The target is a sigma-70 family RNA polymerase sigma factor from Streptomyces.

Target sequence: MPSALRAAVGTEPHAPVRPKTGEATITVVLPADFTAFCQLHHDVYQHYARHLVADPTTAILAVQHALGDIVASWTEALAGHHARAIAWQTLTRHVHRAAHHPRCNNVSTPAAALFHLAPTEQADTALLHHVLGLDITTTADTLGIEPATATSRLHAFGRHLNHPTAAALRTCWAAVVSPHTHTQTPHNGHPIPAPTVDATPGTPHHT

Starting minibinder: MILKIRREDGHLFVKVINDDGEELMILAMSSFDKLKKKLKQEIAGNIYNLSKEVFSDDERRRLIKLFRSR

Co-folded model of the target and the binder:
């Protein structure tokens, strides 16, 4: 009877285990739709933050704080019927604050710099679709917009890239689409081409 | 679900653990009032181990009152 194990909650979490110092334990029933939302979007939120915030620990904290704000307002966001858009706005607020704060020796990343050179909505859509590899439908879902709007934003971004006066934007975008190798500190003379991810080499033997 | 809550640098970090013991996510809340607002929205729950290292005397009283009012 494996289902009986799920009914046996509400007693001590671990008898006779000593509780961790500095930790409280509360048992609740969370809304299934919030849990599903987080399972669906958590990895995308983390990847987005890791591109904008040079310090990985700071990126993780920004997402954790965004999720904390999203859950605290979840019922209000659902009542407005724009929960995904409100969640995205909450995430970007926390991530952009973390990316631009100099307090922790954060180095500006190419993705963070993109937001000074292109409209926010175009840059977000382009990052999700072209850099994180989300298809149009998933990109739109993540942003809380219609797929046609996401497509329109990608076309507008492409037109902006091709504008004769947008050389700084093109240079920034080339750096954004380049794969990162390791440290926050950029390496000299390492231009990164437009292709995103290294494919499998094909042969395991080298030299 | 089980929430395991710790306080670091003035922030509340909430681990969300499912019935199988798996950690699903970590949330961070900048204030006790945000945590209380979320807990007020839940259907039911119990409090185990209200550590004074995590919650002040006033915060613990407010949590106990919240859960008893249900």
């Amino acid at each position: 009877m494996p289902s009986a194990l799920r009914a046996a909650v509400g007693t001590e979490p671990h008898a006779p285990v000593r509780p961790k110092t500095g930790e409280a334990t509360i048992t609740v029933v969370l809304p299934a739709d919030f849990t599903a939302f987080c399972q669906l979007h958590h990895d995308v939120y983390q990847h987005y933050a890791r591109h904008l915030v040079a310090d990985p620990t700071t990126a993780i904290l920004a997402v954790q704080h965004a999720l904390g704000d999203i859950v605290a307002s979840w019922t209000e966001a659902l009542a407005g019927h724009h929960a995904r858009a409100i969640a995205w706005q909450t995430l970007t607020r926390h991530v952009h604050r973390a990316a631009h704060h100099p307090r922790c020796n954060n180095v500006s990343t190419p993705a963070a710099a993109l937001f000074h050179l292109a409209p926010t909505e175009q840059a977000d859509t382009a990052l999700l679709h072209h850099v994180l590899g989300l298809d149009i439908t998933t990109t739109a879902d993540t942003l809380g917009i219609e797929p046609a709007t996401a497509t329109s934003r990608l076309h507008a971004f492409g037109r902006h890239l091709n504008h004769p006066t947008a050389a700084a934007l093109r240079t920034c975008w080339a750096a954004v689409v380049s794969p990162h190798t390791h440290t926050q500190t950029p390496h000299n003379g390492h231009p990164i081409p437009a292709p995103t991810v290294d494919a499998t080499p094909g042969t395991p033997h080298h030299t | 679900m089980i929430l395991k809550i710790r306080r670091e640098d003035g922030h509340l970090f909430v681990k969300v653990i499912n019935d199988d013991g798996e950690e699903l996510m970590i949330l961070a809340m900048s204030s006790f009032d945000k945590l209380k607002k979320k807990l007020k929205q839940e259907i039911a729950g119990n409090i185990y181990n209200l550590s004074k290292e995590v919650f002040s005397d006033d915060e613990r009283r407010r949590l106990i009152k919240l859960f008893r009012s249900r």

All structures and outcomes below are computed predictions, plausible but untested by experiment.

## Variant 1: Met29→Gln

Met29→Gln ranks far lower than the starting design, which remains the incumbent. The methionine, on the binder's third strand, only grazes target His65, Gly68 and Val71, yet with glutamine the binder has no reliable placement. Such light contacts do not explain the drop, though the site may need a nonpolar side chain.

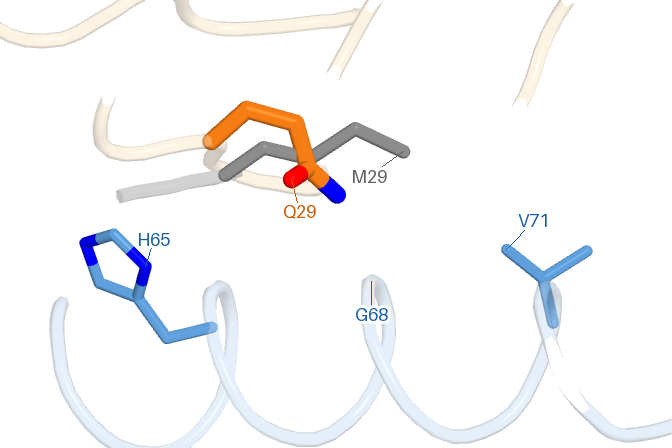
Met29→Gln beside target His65, Gly68 and Val71, with the old side chain gray, the new one orange and target residues blue. Each close-up shows one of several predicted models, with close polar atoms joined by dashes; only those that persist from model to model count as bonds in the text.

## Variant 2: Glu53→His

Glu53→His is predicted to be strongly deleterious. The glutamate sits in a binder loop, resting against target Gly22 and hydrogen-bonding to its backbone. With histidine the complex cannot be modelled confidently, perhaps because the ring cannot reproduce that fit.

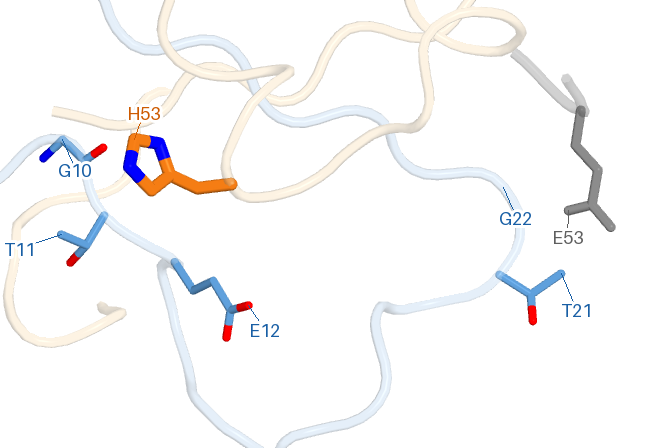
Glu53→His, overlaid on the earlier pose, near target Thr11, Glu12, Thr21 and Gly22.

## Variant 3: Glu53→Pro

Glu53→Pro gives a far poorer predicted binder. No dependable pose emerges here either. Proline has no polar side chain to offer target Gly22 and also restricts the loop backbone, and either could contribute.

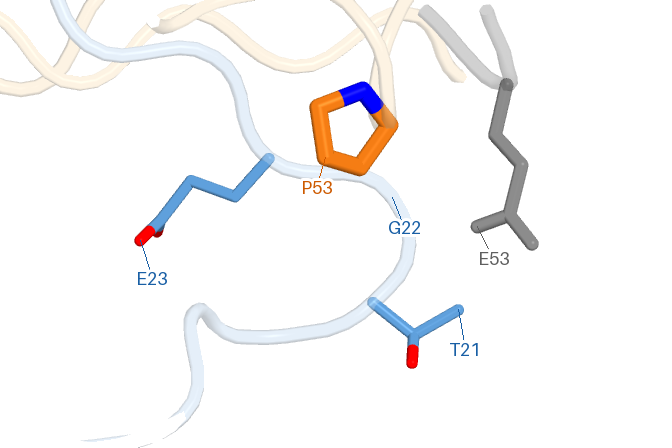
Glu53→Pro, overlaid on the earlier pose, near target Thr21, Gly22 and Glu23.

## Variant 4: Leu50→Val

Leu50→Val is predicted to be neutral and is not kept. Both side chains merely brush target Ala24 from the binder loop. Binder Tyr48 loses its packing against target Thr25, and binder Asn49 its hydrogen bond to the target Glu23 backbone, at no evident cost.

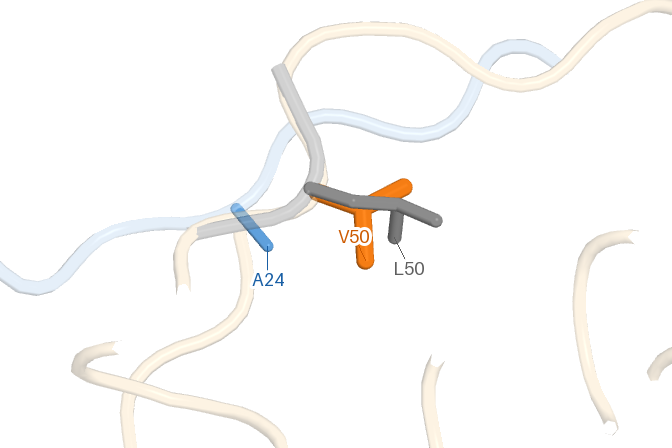
Leu50→Val beside target Ala24, with the old binder overlaid on the new pose.

## Variant 5: Glu42→Tyr

Glu42→Tyr ranks far higher and becomes the incumbent. Glutamate, on the binder's first helix, lies against target Val28 and Leu30, a greasy setting for a charge. Tyrosine packs against target Leu30, Pro31 and Val71, hydrogen-bonds to the Val71 backbone, and pairs its own backbone with target Val29.

An aromatic ring probably suits this nonpolar patch better. Elsewhere, binder His11 gains a hydrogen bond to target His65, while the salt bridges from binder Lys34 and Lys37 to target Asp69 and Glu76 disappear.

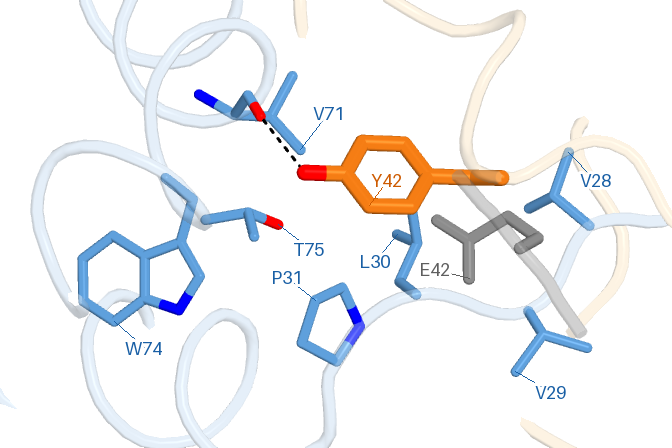
Glu42→Tyr among target Val28, Val29, Leu30, Pro31 and Val71.

## Variant 6: Val54→Ile

Val54→Ile underperforms the incumbent in silico by a wide margin. Either loop residue touches target Gly22, Glu23 and Ala24, so the direct contacts offer no explanation. The extra methyl group may shift the loop: binder Asn46 loses a backbone hydrogen bond to target Thr27, and binder Tyr48 stops packing against target Thr25.

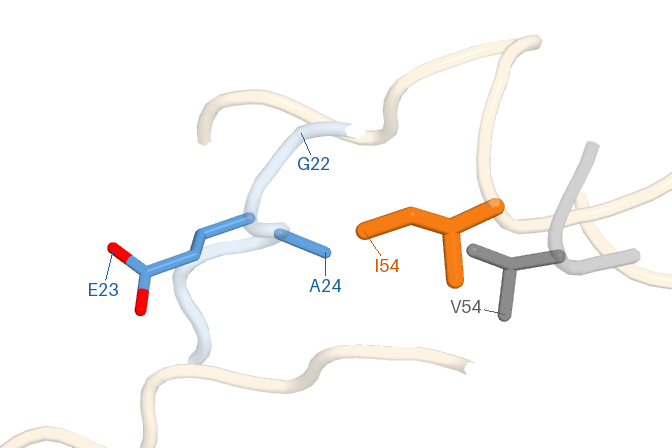
Val54→Ile beside target Gly22, Glu23 and Ala24.

## Variant 7: Phe13→Trp

Phe13→Trp ranks lower. Phenylalanine, on the binder's second strand, leans on Leu61 and Gln64 of a target helix. Tryptophan keeps the first contact and trades the second for a hydrogen bond. Its bulk may unsettle the fit, since binder His11 and Ile47 lose packing against target His65 and Ile26, respectively.

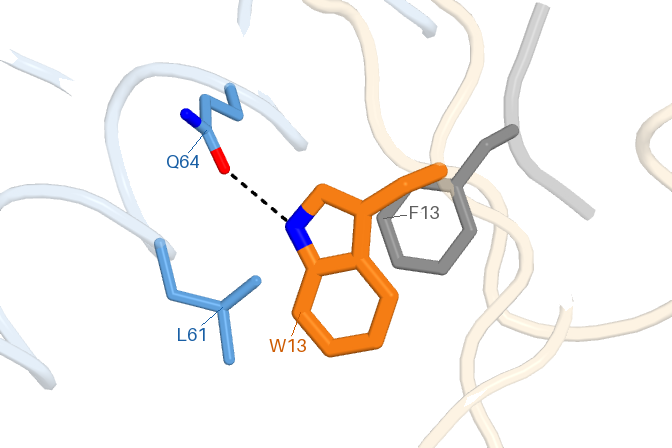
Phe13→Trp beside target Leu61 and Gln64.

## Variant 8: Leu27→His

Leu27→His makes a much poorer predicted binder. The leucine reaches from the third strand to target Leu67, whereas histidine leaves the binder's position uncertain. A polar ring is probably a poor substitute in this hydrocarbon contact.

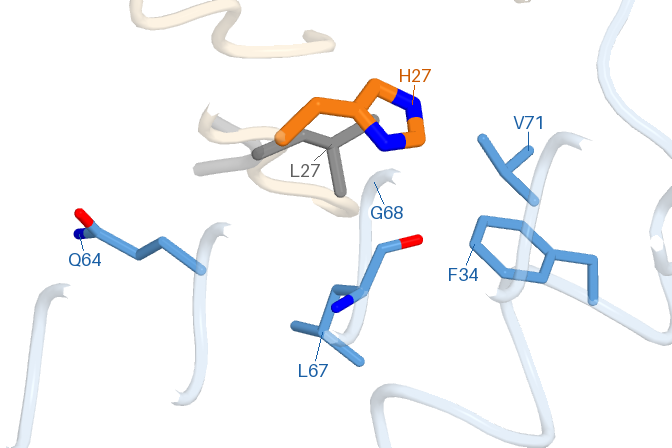
Leu27→His, overlaid on the earlier pose, near target Phe34, Leu67 and Val71.

## Variant 9: Ala28→His

Ala28→His is predicted to be deleterious. This third-strand position still pairs its backbone with target Gln64 and touches Gln64 and His65, but its backbone hydrogen bond to His65 is gone. Binder His11 also loses its contacts with target Leu61 and His65, suggesting that the larger side chain crowds it out.

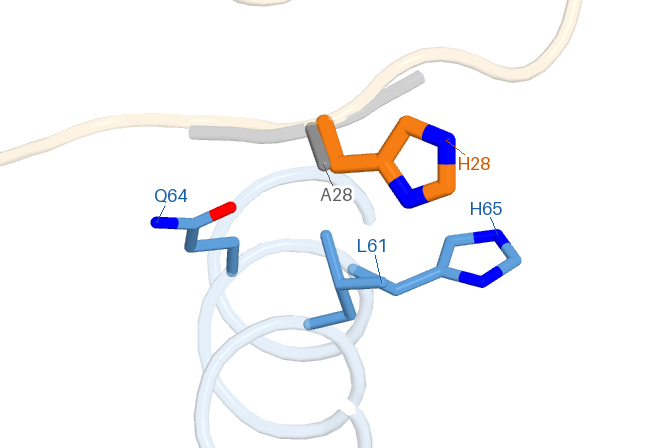
Ala28→His beside target Leu61, Gln64 and His65.

## Variant 10: Glu53→Gln

Glu53→Gln underperforms in silico. Glutamine preserves both the packing and the hydrogen bond with target Gly22, although binder Ala44 loses its backbone pairing with target Thr27. Taken with histidine and proline, this suggests that glutamate's shape and charge both matter.

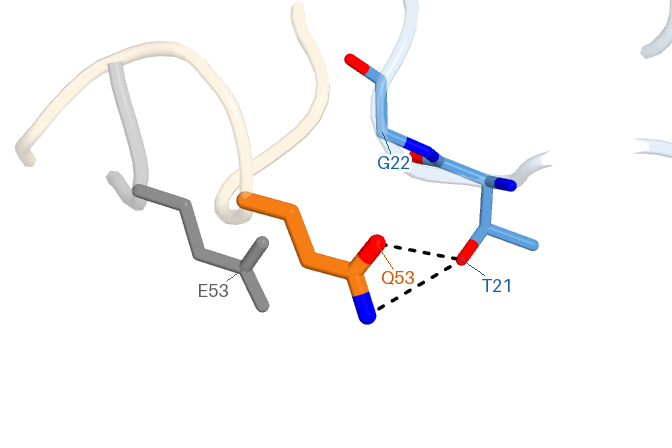
Glu53→Gln beside target Thr21 and Gly22.

## Variant 11: Met29→Tyr

Met29→Tyr gives a better predicted binder and is carried forward with Tyr42. In the incumbent, methionine rests on target Gly68. Tyrosine keeps that contact and adds a hydrogen bond to the glycine's backbone, and binder Leu27 now reaches the same glycine.

Glycine leaves a helix surface open for a flat ring to cover. Glutamine's earlier result suggests that a polar group is not enough without a substantial nonpolar body.

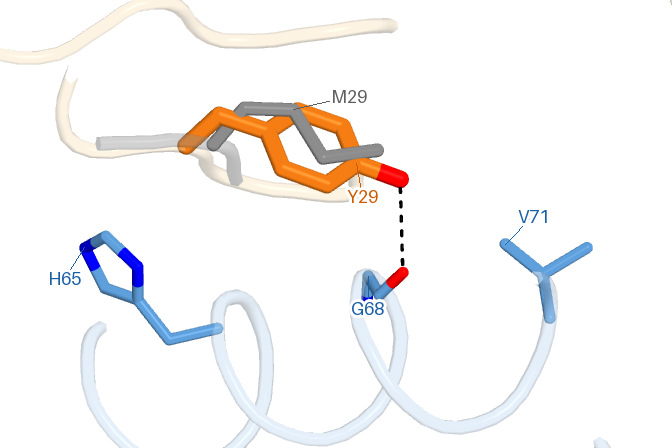
Met29→Tyr beside target His65, Gly68 and Val71.

## Variant 12: His11→Ile

His11→Ile ranks about level with the incumbent, so histidine stays. Isoleucine maintains the second strand's contact with target Leu61 but cannot hydrogen-bond to target His65. That bond appears dispensable, or is offset by the more hydrophobic side chain.

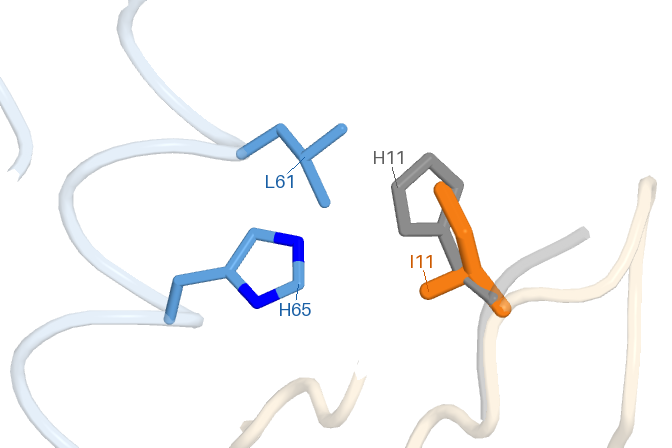
His11→Ile beside target Leu61 and His65.

## Variant 13: Lys38→Met

Lys38→Met outperforms the incumbent in silico and joins the two tyrosine edits. Lysine, on the first helix, touches target Ala72 and forms a salt bridge with target Asp69, while methionine keeps only the Ala72 contact.

Binder Leu39 and Ile43 gain packing against target Ile26, although binder Leu3 loses it. An uncharged side chain may seat the helix better, and exposed salt bridges often contribute little because water competes for both charges.

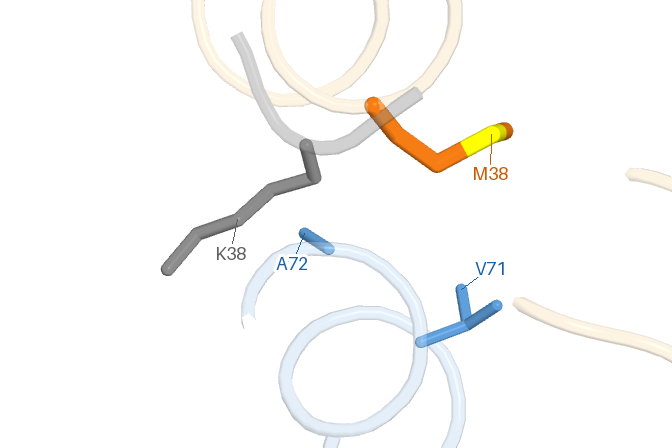
Lys38→Met beside target Val71 and Ala72, with the old binder overlaid on the new pose.

## Variant 14: Leu3→Arg

With Leu3→Arg, the design ranks lower. Arginine retains the first strand's backbone pairing with target Ile26 and its contact with target Val28, and also reaches target Leu30. Binder Met1, however, loses its packing against target Leu30 and Thr35. The likely cost is a charge among nonpolar groups, together with a displaced neighbour.

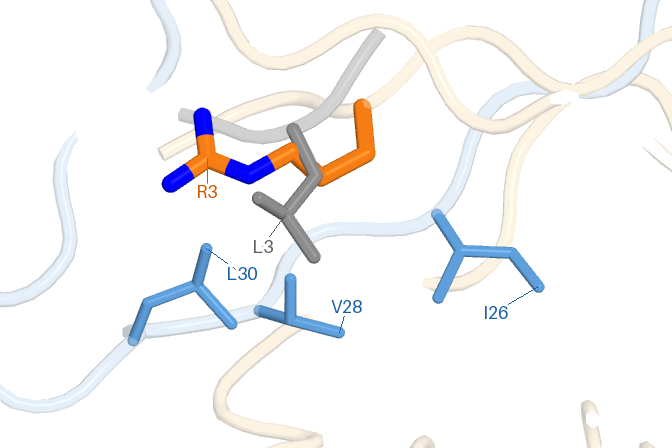
Leu3→Arg beside target Ile26, Val28 and Leu30.

## Variant 15: Ile43→Met

Ile43→Met is predicted to be neutral, leaving the incumbent in place. Isoleucine, just past the first helix, sits against target Ile26, while methionine only skims target Thr27 and Val28. This particular Ile26 contact seems inessential, perhaps because other binder residues also cover it.

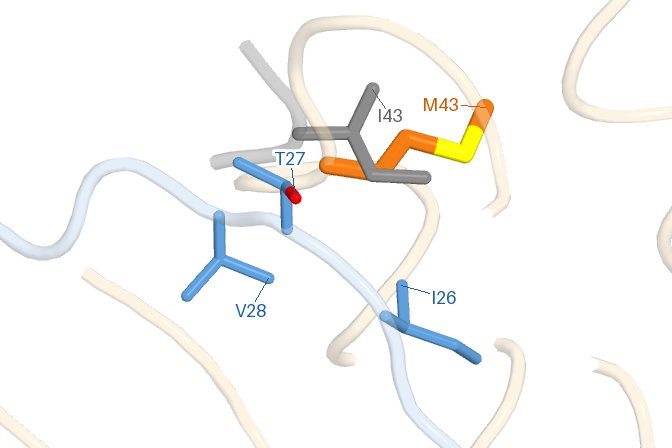
Ile43→Met beside target Ile26, Thr27 and Val28.

## Variant 16: Tyr42→Phe

Tyr42→Phe ranks about the same, and tyrosine is retained. Phenylalanine keeps the packing against target Val28, Leu30, Pro31 and Val71 and the backbone pairing with target Val29, but lacks the hydrogen bond to Val71. Removing only the hydroxyl points to the ring as the main source of the earlier gain.

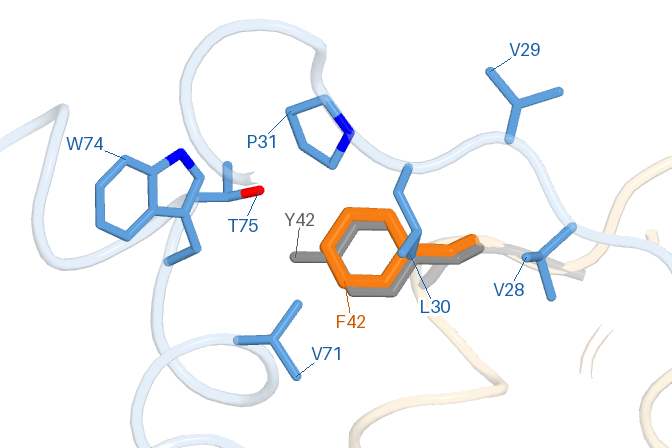
Tyr42→Phe among target Val28, Val29, Leu30, Pro31 and Val71.

## What the target wants

The best design carries Met29→Tyr/Lys38→Met/Glu42→Tyr and ranks far higher than the start, with a confidently predicted interface.

Final sequence: MILKIRREDGHLFVKVINDDGEELMILAYSSFDKLKKMLKQYIAGNIYNLSKEVFSDDERRRLIKLFRSR

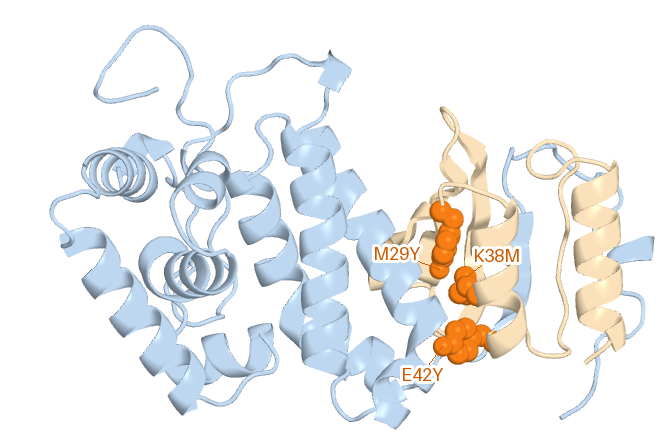
The final complex, with the target pale blue, the binder pale orange and the side chains changed from the start as orange spheres.

The predictions favor a binder that pairs its backbone with the target strand from Ala24 to Val28 and covers the target helix from Leu61 to Ala72 with largely nonpolar side chains. On the binder, they favor above all an aromatic ring at 42, along with tyrosine at 29 and methionine at 38. They also favor keeping leucine at 3 and 27 and glutamate at 53. Positions 11, 43 and 50 tolerate the hydrophobic replacements tried.

The predictions disfavor arginine at 3, histidine at 27 and glutamine at 29, all of which add polarity at largely nonpolar sites. They also disfavor extra bulk at 13, 28 and 54, where phenylalanine, alanine and valine each rank higher than the larger residue tried.